# Designing a minibinder for a FeoA-like domain

A cysteine sits on a strand at the centre of this site, with leucines nearby and prolines and arginines around the margins. It belongs to the target, a ferrous iron transporter FeoA-like domain-containing protein from Myxococcia. The structures and binding outcomes described here are all computational predictions, with nothing measured.

Target sequence: MTSPQPASAPPSPPPMPQPETLDRIPRGGLVRVLDIEGSVGGDPIARRLGDLGIREGVAIEVIRRAPLGDPTVFELHGYQLCLRRSESARVRVAIDRAKPART

Starting binder, 81 residues: GPVEYDEDGNASVAISEKNLEKLMEKLPENVHDLIYKKKKGTGYVILKNGKKIRLRVFKDPSKEKPVSWEELLEVIKKLAQ

Co-folded model of the target and the binder:
């Protein structure tokens, strides 16, 4: 018949380990992509990032930042990709807990 | 030569490692994306209008003289028009 709705808002999304974006990850950081801001709404920048291979579950390493702090070089899929902060700030990430910065 | 154009209006440019690093430190305004495949020694600049520049990153100057930084910027500007 009808599926019952949960008594309150559904438990979703699961708590993110940290609500960080790719632009904030220091050099040497290893992260996994959670989503890209604007991808649901068809934002051209978000679509471009997906075309470059940035998708949910993809591992990204921060290789280096330019001396002025922008752009930043990332590594994914066996190649390096140079992104401006306006682009990398759209990529929401989870820090790889296998190598936490403070352990 | 060090700058070659194909029938689609895309370019292939011989550049030094030094000038690749300069690109990575400050992307020129007309550049949308910069991709580098280190093992192959090739890179790709994708301009905001969709045109591409294949970067042939030279370590061996005996084969082909890389363009200067200024020449690289001129190619980018020309293709971005």
């Amino acid at each position: 018949m009808t599926s019952p709705q949960p008594a309150s808002a559904p438990p979703s999304p699961p708590p993110m380990p940290q609500p960080e974006t790719l632009d904030r990850i220091p050099r040497g950081g290893l992260v996994r992509v959670l989503d890209i801001e604007g991808s649901v709404g068809g934002d051209p920048i978000a679509r471009r990032l997906g075309d470059l291979g940035i998708r949910e579950g993809v591992a990204i390493e921060v290789i280096r930042r330019a001396p002025l702090g922008d752009p930043t070089v990332f590594e994914l899929h066996g190649y390096q990709l140079c992104l401006r902060r306006s682009e990398s700030a759209r990529v929401r990430v989870a820090i790889d807990r296998a190598k936490p910065a403070r352990t | 030569g060090p700058v070659e154009y194909d029938e689609d209006g895309n370019a292939s440019v011989a550049i030094s490692e030094k000038n690749l690093e300069k690109l990575m430190e400050k992307l020129p305004e007309n550049v949308h994306d910069l991709i580098y495949k280190k093992k192959k020694g090739t890179g790709y600049v994708i301009l905001k209008n969709g045109k591409k520049i294949r970067l042939r990153v030279f370590k061996d100057p005996s084969k082909e003289k890389p363009v200067s930084w200024e020449e690289l910027l001129e190619v980018i500007k020309k293709l971005a028009q």

The binder's third strand pairs with the target's through backbone hydrogen bonds, L34 to target C82 and Y36 to target Q80. The binder's first helix and the following loop lie alongside. Each design is compared with its parent, the best design so far.

## Design 1: L27H

Might L27H weaken the binder?

Result: Yes, predicted binding is far weaker. In the parent, loop residue L27 nestles against target P71, C82 and R84, and its backbone hydrogen-bonds to R84. With histidine, no reliable binding pose emerges. A polar ring probably fits poorly where leucine meets proline and cysteine.

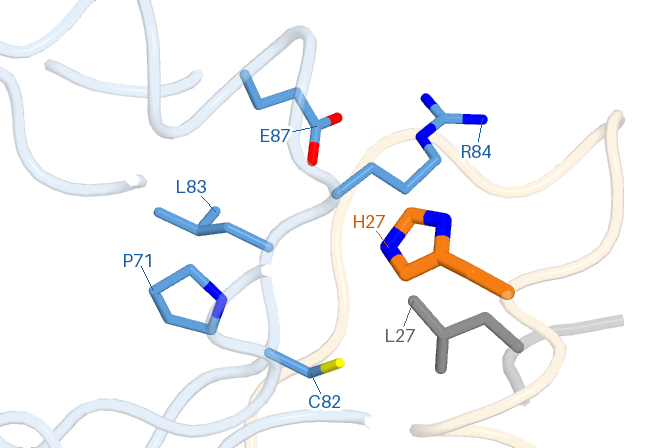
L27H near target P71, C82, L83, R84 and E87, with the old side chain gray, the new one orange and target residues blue. These views use one predicted model apiece and draw its polar contacts as dashes; the text goes by what most predictions agree on, which may be fewer bonds.

## Design 2: E25H

Does E25H compromise binding?

Result: Yes, modelled binding is worse. Glutamate and histidine at this first-helix position both rest against target P67, so the contacts do not explain the loss.

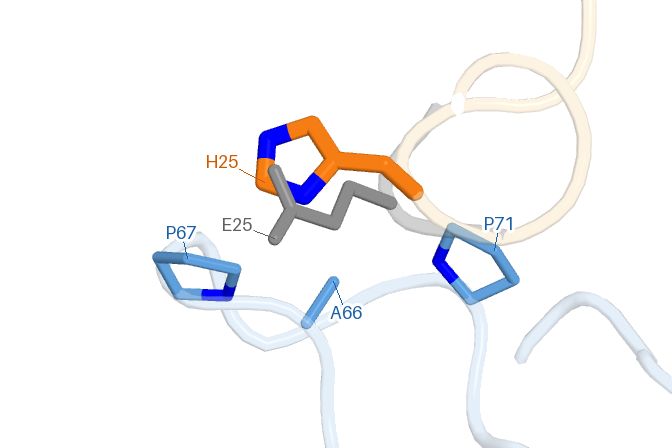
E25H beside target A66, P67 and P71.

## Design 3: E25Q

Would E25Q give a firmer hold on the target?

Result: No, the predicted hold is about the same. Glutamine gives up the close contact with target P67 and only grazes it and its neighbours. It has glutamate's shape without the charge, suggesting that the charge matters little here. The parent stays.

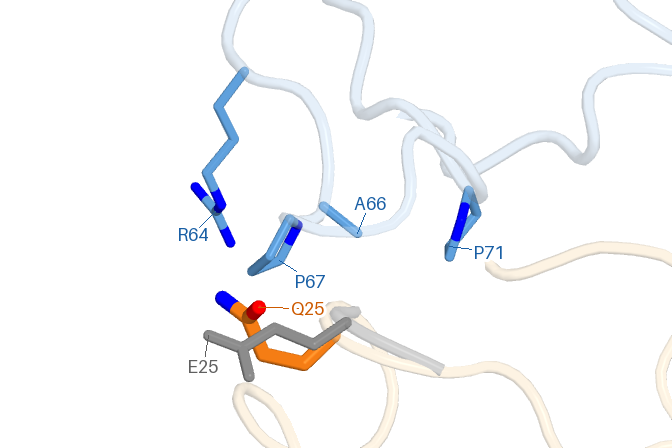
E25Q with target R64, A66, P67 and P71.

## Design 4: V31G

Does V31G outperform the parent?

Result: No, it is predicted to underperform by a wide margin. Loop residue V31 hydrogen-bonds to target R84 through its backbone. Glycine has the same backbone atoms, yet the complex no longer takes a dependable pose. Its flexibility may unsettle a loop that valine holds in shape.

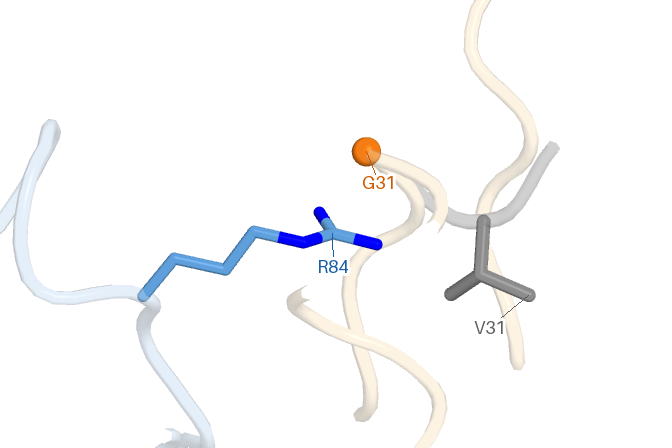
V31G near target R84, with the variant laid onto the earlier design's pose.

## Design 5: K26V/Y36H

Is the binder worse after K26V/Y36H?

Result: Yes, it is expected to bind worse. In the loop, K26 only brushes target P71, and valine makes no lasting contact. On the strand, H36 keeps tyrosine's backbone bond to target Q80. These small differences leave the decline unexplained, and either replacement could be responsible.

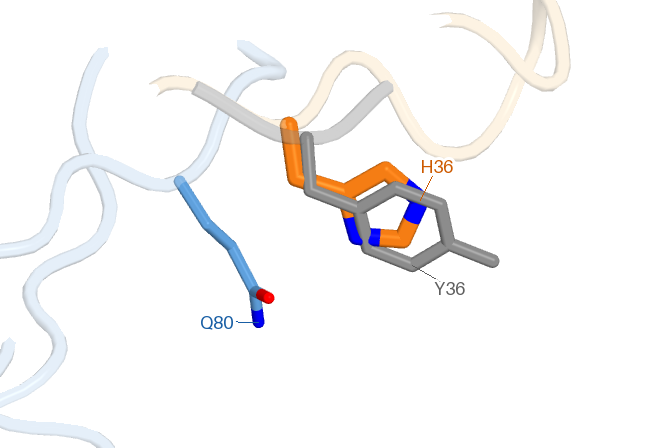
Y36H opposite target Q80.

## Design 6: E25S/L34Y

Is E25S/L34Y better, worse or equivalent?

Result: Far worse in predicted binding, with no trustworthy pose. In the parent, E25 touches target P67, while L34 both pairs with target C82 and leans against it. Tyrosine may crowd this junction, and serine is less favourable to a helix than glutamate, but their effects cannot be separated.

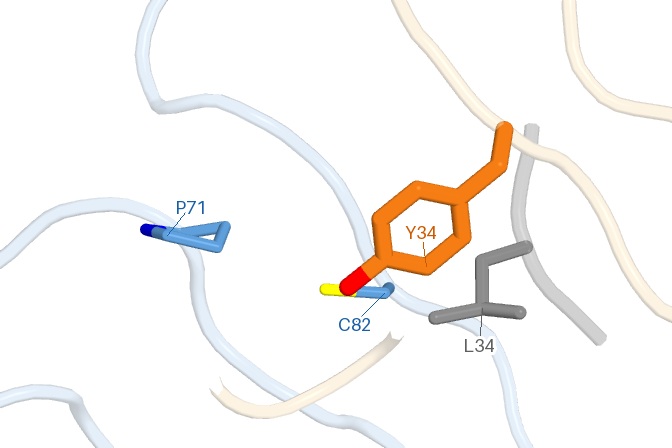
L34Y beside target P71 and C82.

## Design 7: E21K/D33N

Might E21K/D33N make a weaker binder?

Result: No, it is predicted to be far stronger, and it becomes the parent. In the helix, E21 loses its salt bridge to target R64, and lysine finds no stable partner. On the strand, D33 forms a salt bridge with target R48 but lies close to the like charge of target E87. Neutral N33 hydrogen-bonds to both and to the backbone of target C82, while keeping contact with target L52.

Removing a negative charge from between a leucine and a glutamate plausibly helps, although neither replacement is tested alone.

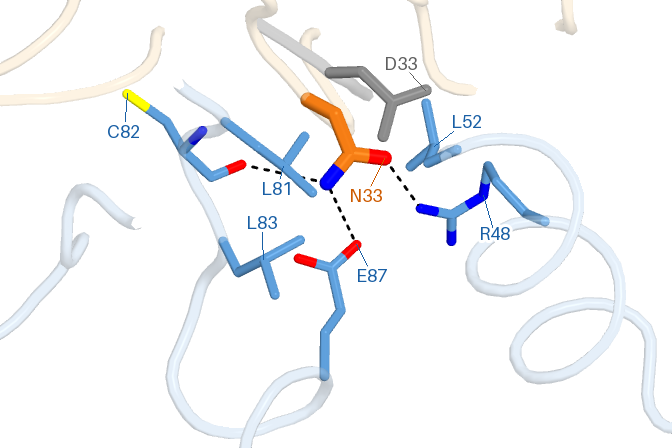
D33N among target R48, L52, L81, C82, L83 and E87.

## Design 8: P28D/Y36Q

Is binding compromised by P28D/Y36Q?

Result: Yes, severely, according to the prediction. The backbone bonds from binder position 28 to target R84 and from position 36 to target Q80 both survive, so they do not account for it. Losing proline's stiffness in the loop or tyrosine's bulk on the strand could each be costly.

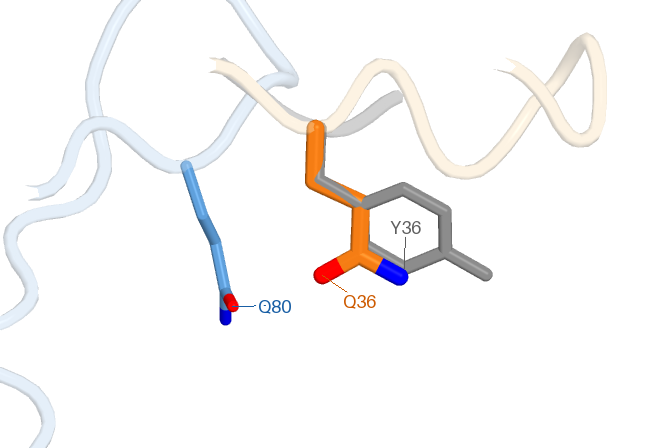
Y36Q opposite target Q80.

## Design 9: L27F/L34Q

Would the binder grip more firmly with L27F/L34Q?

Result: No, the computed grip is far weaker, and the pose becomes uncertain. Both of the parent's leucines meet target C82, L27 from the loop and L34 through strand pairing. Phenylalanine may be too large and glutamine too polar for this spot; either could suffice.

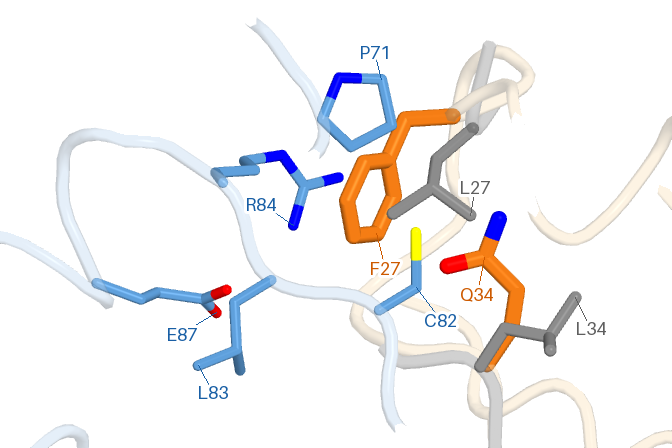
L27F/L34Q near target P71, C82, L83, R84 and E87.

## Design 10: H32F/L34I

Does H32F/L34I bind better than the parent?

Result: No, predicted binding is worse. At the start of the strand, F32 keeps histidine's contact with target R48 and its backbone bond to target R84. I34 still pairs with target C82. Binder I35 loses contact with target L81, hinting at a small shift that cannot be assigned to either replacement.

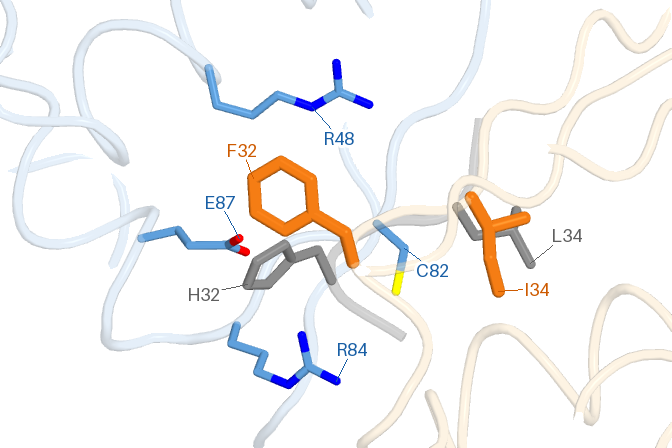
H32F/L34I with target R48, C82, R84 and E87.

## Design 11: H32F

Is the binder worse with H32F alone?

Result: Yes, it is modelled to bind worse. Phenylalanine reaches target I45 and E87 as well as R48, but loses the backbone bond to target R84. Binder K48 gains a backbone bond to target R48, and I35 parts from target L81. Next to the ring, N33 now touches target L81 and L83 but gives up its hydrogen bonds to target C82 and E87. The ring may gain its contacts at the expense of this polar neighbour.

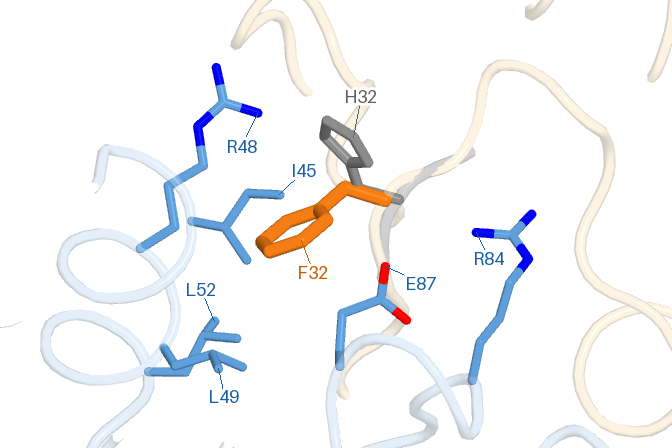
H32F among target I45, R48, L49, L52, R84 and E87.

## Design 12: H32Y

How does H32Y compare: better, worse or equivalent?

Result: Worse, by prediction. Tyrosine keeps histidine's contact with target R48 and the backbone bond to target R84, while binder I35 again loses target L81. The larger ring finds no new partner, though the contacts give no firm cause for the loss.

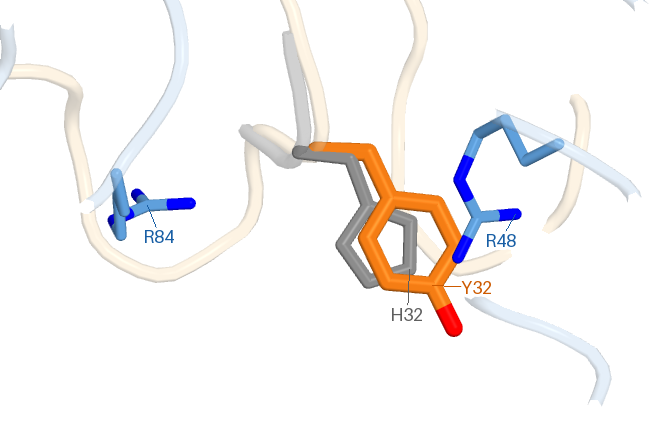
H32Y beside target R48 and R84.

## Design 13: P28K

Could P28K weaken the hold on the target?

Result: Yes, the expected hold is far weaker. K28 retains the backbone bond to target R84, but binder N33 loses its bond to target C82. Designs with either lysine or aspartate at 28 fare badly, which suggests that proline's shaping of the loop matters more than charge.

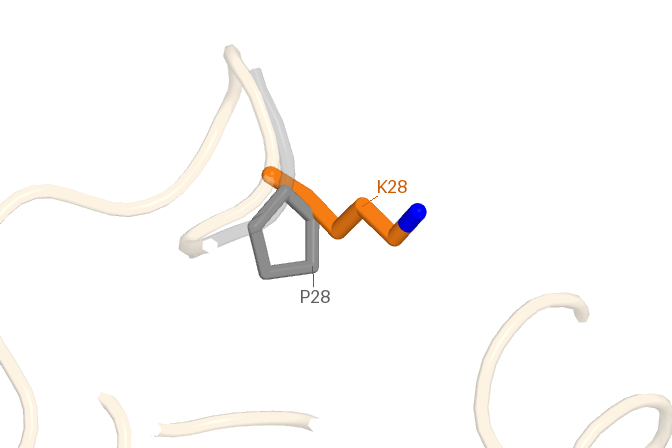
P28K, with no target residue close enough to be drawn.

## Design 14: L27D/Y36T

Does L27D/Y36T impair binding?

Result: Yes, predicted binding is greatly impaired, and no convincing pose remains. Aspartate brings a charge to the spot where L27 lies against target P71 and C82, which is probably costly even with target R84 nearby. Threonine, replacing the tyrosine paired with target Q80, may share the blame.

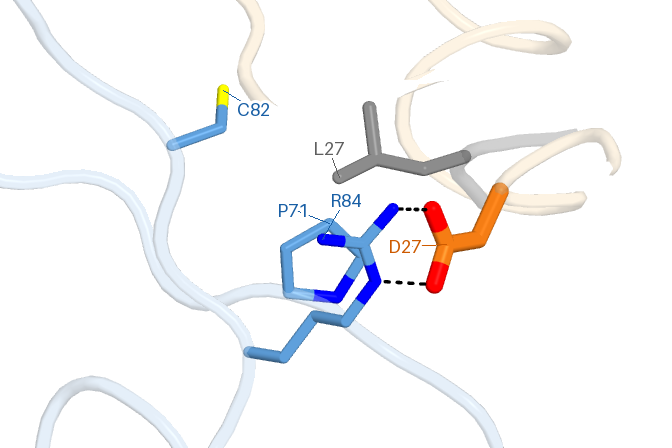
L27D near target P71, C82 and R84.

## Design 15: M24Y

Would M24Y hold the target more firmly?

Result: No, less firmly in the model. From the helix, M24 lies against target V73 and C82. Tyrosine keeps both, reaches target R64 and hydrogen-bonds to target Q80, while binder E25 regains target P67. The added contacts do not explain a loss; perhaps flexible methionine fits with less strain than a rigid ring.

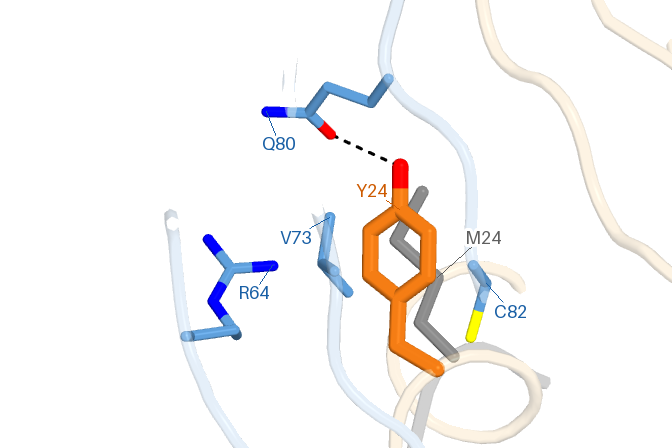
M24Y among target R64, V73, Q80 and C82.

## Design 16: K26R/L27Q

Does K26R/L27Q outperform the parent?

Result: No, its computed binding falls far short. R26 loses lysine's faint touch on target P71. Q27 still meets P71 but loses leucine's contacts with target C82 and R84, including the backbone bond, and binder N33 lets go of target C82. The lost contacts point toward glutamine, although it is not tested alone.

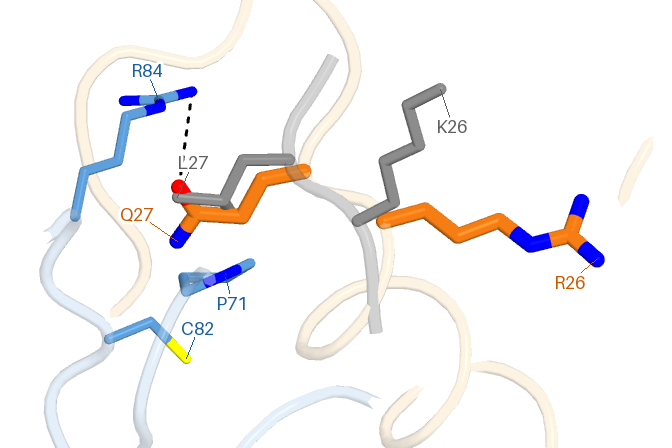
K26R/L27Q near target P71, C82 and R84.

## Design 17: Y36G

Does Y36G leave the binder worse than the parent?

Result: Yes, far worse in the prediction, which settles on no reliable pose. Y36 bonds to target Q80 through its backbone, but a side chain also influences whether that backbone stays extended. Glycine is a poor strand former and may loosen the pairing.

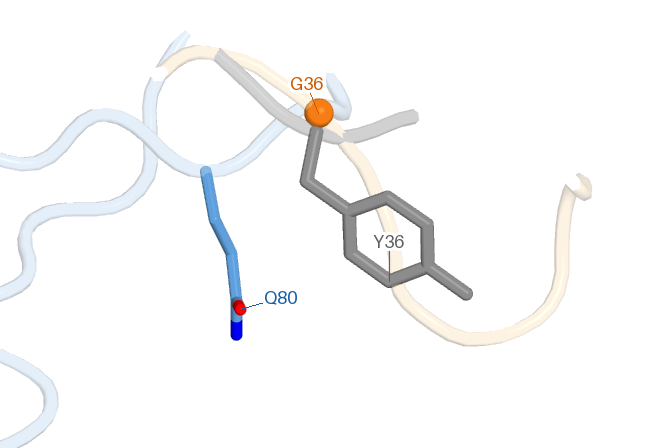
Y36G opposite target Q80.

## Design 18: N33A

Is N33A an improvement, a setback or neither?

Result: An improvement in predicted binding, and it becomes the parent. Alanine gives up asparagine's hydrogen bonds to target R48, C82 and E87, and only skims target L52, L81, C82 and L83. Binder E25, L27 and H32 gain contacts with target P67, L83 and E87 respectively.

A small nonpolar group may let the surfaces settle together, without the cost of stripping water from an amide. Binder I35 loses target L81 here too, so that contact seems dispensable.

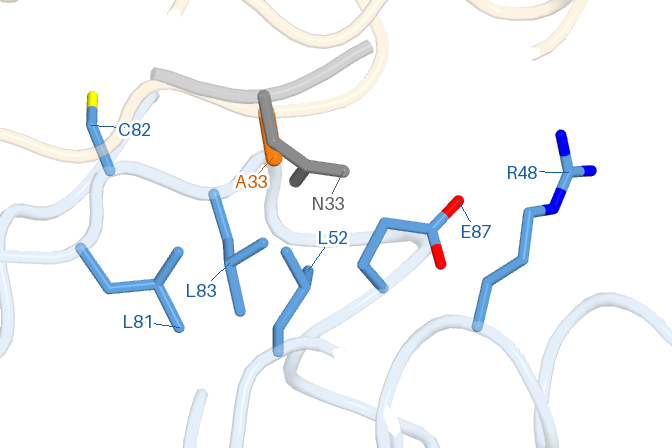
N33A among target R48, L52, L81, C82, L83 and E87.

## Design 19: H32F

Might H32F weaken the parent that carries A33?

Result: No, it is predicted to strengthen binding, and it is kept. Histidine in this parent touches target E87. Phenylalanine adds I45, R48, L49 and L52, a largely nonpolar face of the target's helix, and binder L47 gains a backbone bond to target R48.

The same replacement lowers predicted binding in design 11, where position 33 is asparagine. Alanine probably leaves the ring room to settle, and has no side-chain hydrogen bonds to sacrifice.

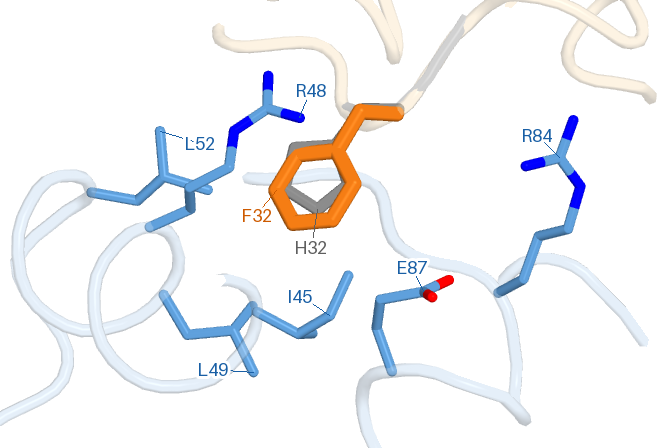
H32F beside target I45, R48, L49, L52, R84 and E87.

## The final design

Design 19 is the best overall, carrying E21K/H32F/D33A relative to the start. It is predicted to bind far better than the starting design, and its interface is modelled with confidence.

Final sequence: GPVEYDEDGNASVAISEKNLKKLMEKLPENVFALIYKKKKGTGYVILKNGKKIRLRVFKDPSKEKPVSWEELLEVIKKLAQ

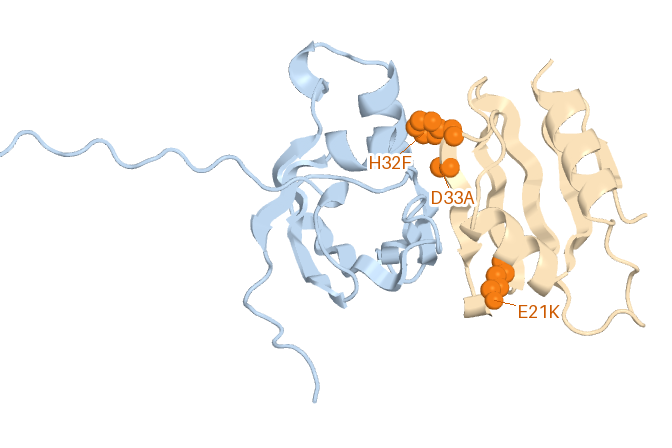
The final complex, with the target pale blue, the binder pale orange and side chains that differ from the start as orange spheres.

## What this target wants

The predictions favour a binder strand paired with target Q80 and C82, flanked by nonpolar side chains. On that strand they favour leucine at 34 and tyrosine at 36, with I35 against target L52 and Y79; the replacements at 34 are all tested in pairs, so that preference is less certain. Small, nonpolar alanine suits 33, and phenylalanine at 32 then covers the target's helix.

In the binder's loop, the models favour leucine at 27 against target P71 and C82, with P28 and V31 apparently holding the backbone ready for target R84. In the helix, they favour methionine at 24 against target V73 and C82. Position 25 accepts glutamate or glutamine, and the salt bridge from 21 appears unnecessary.

The predictions argue against polar or charged residues at 27, glycine at 31 or 36, losing the proline at 28, tyrosine at 24 and histidine at 25. They also disfavour a larger ring at 32 while asparagine occupies 33, and probably a negative charge at 33 near target E87.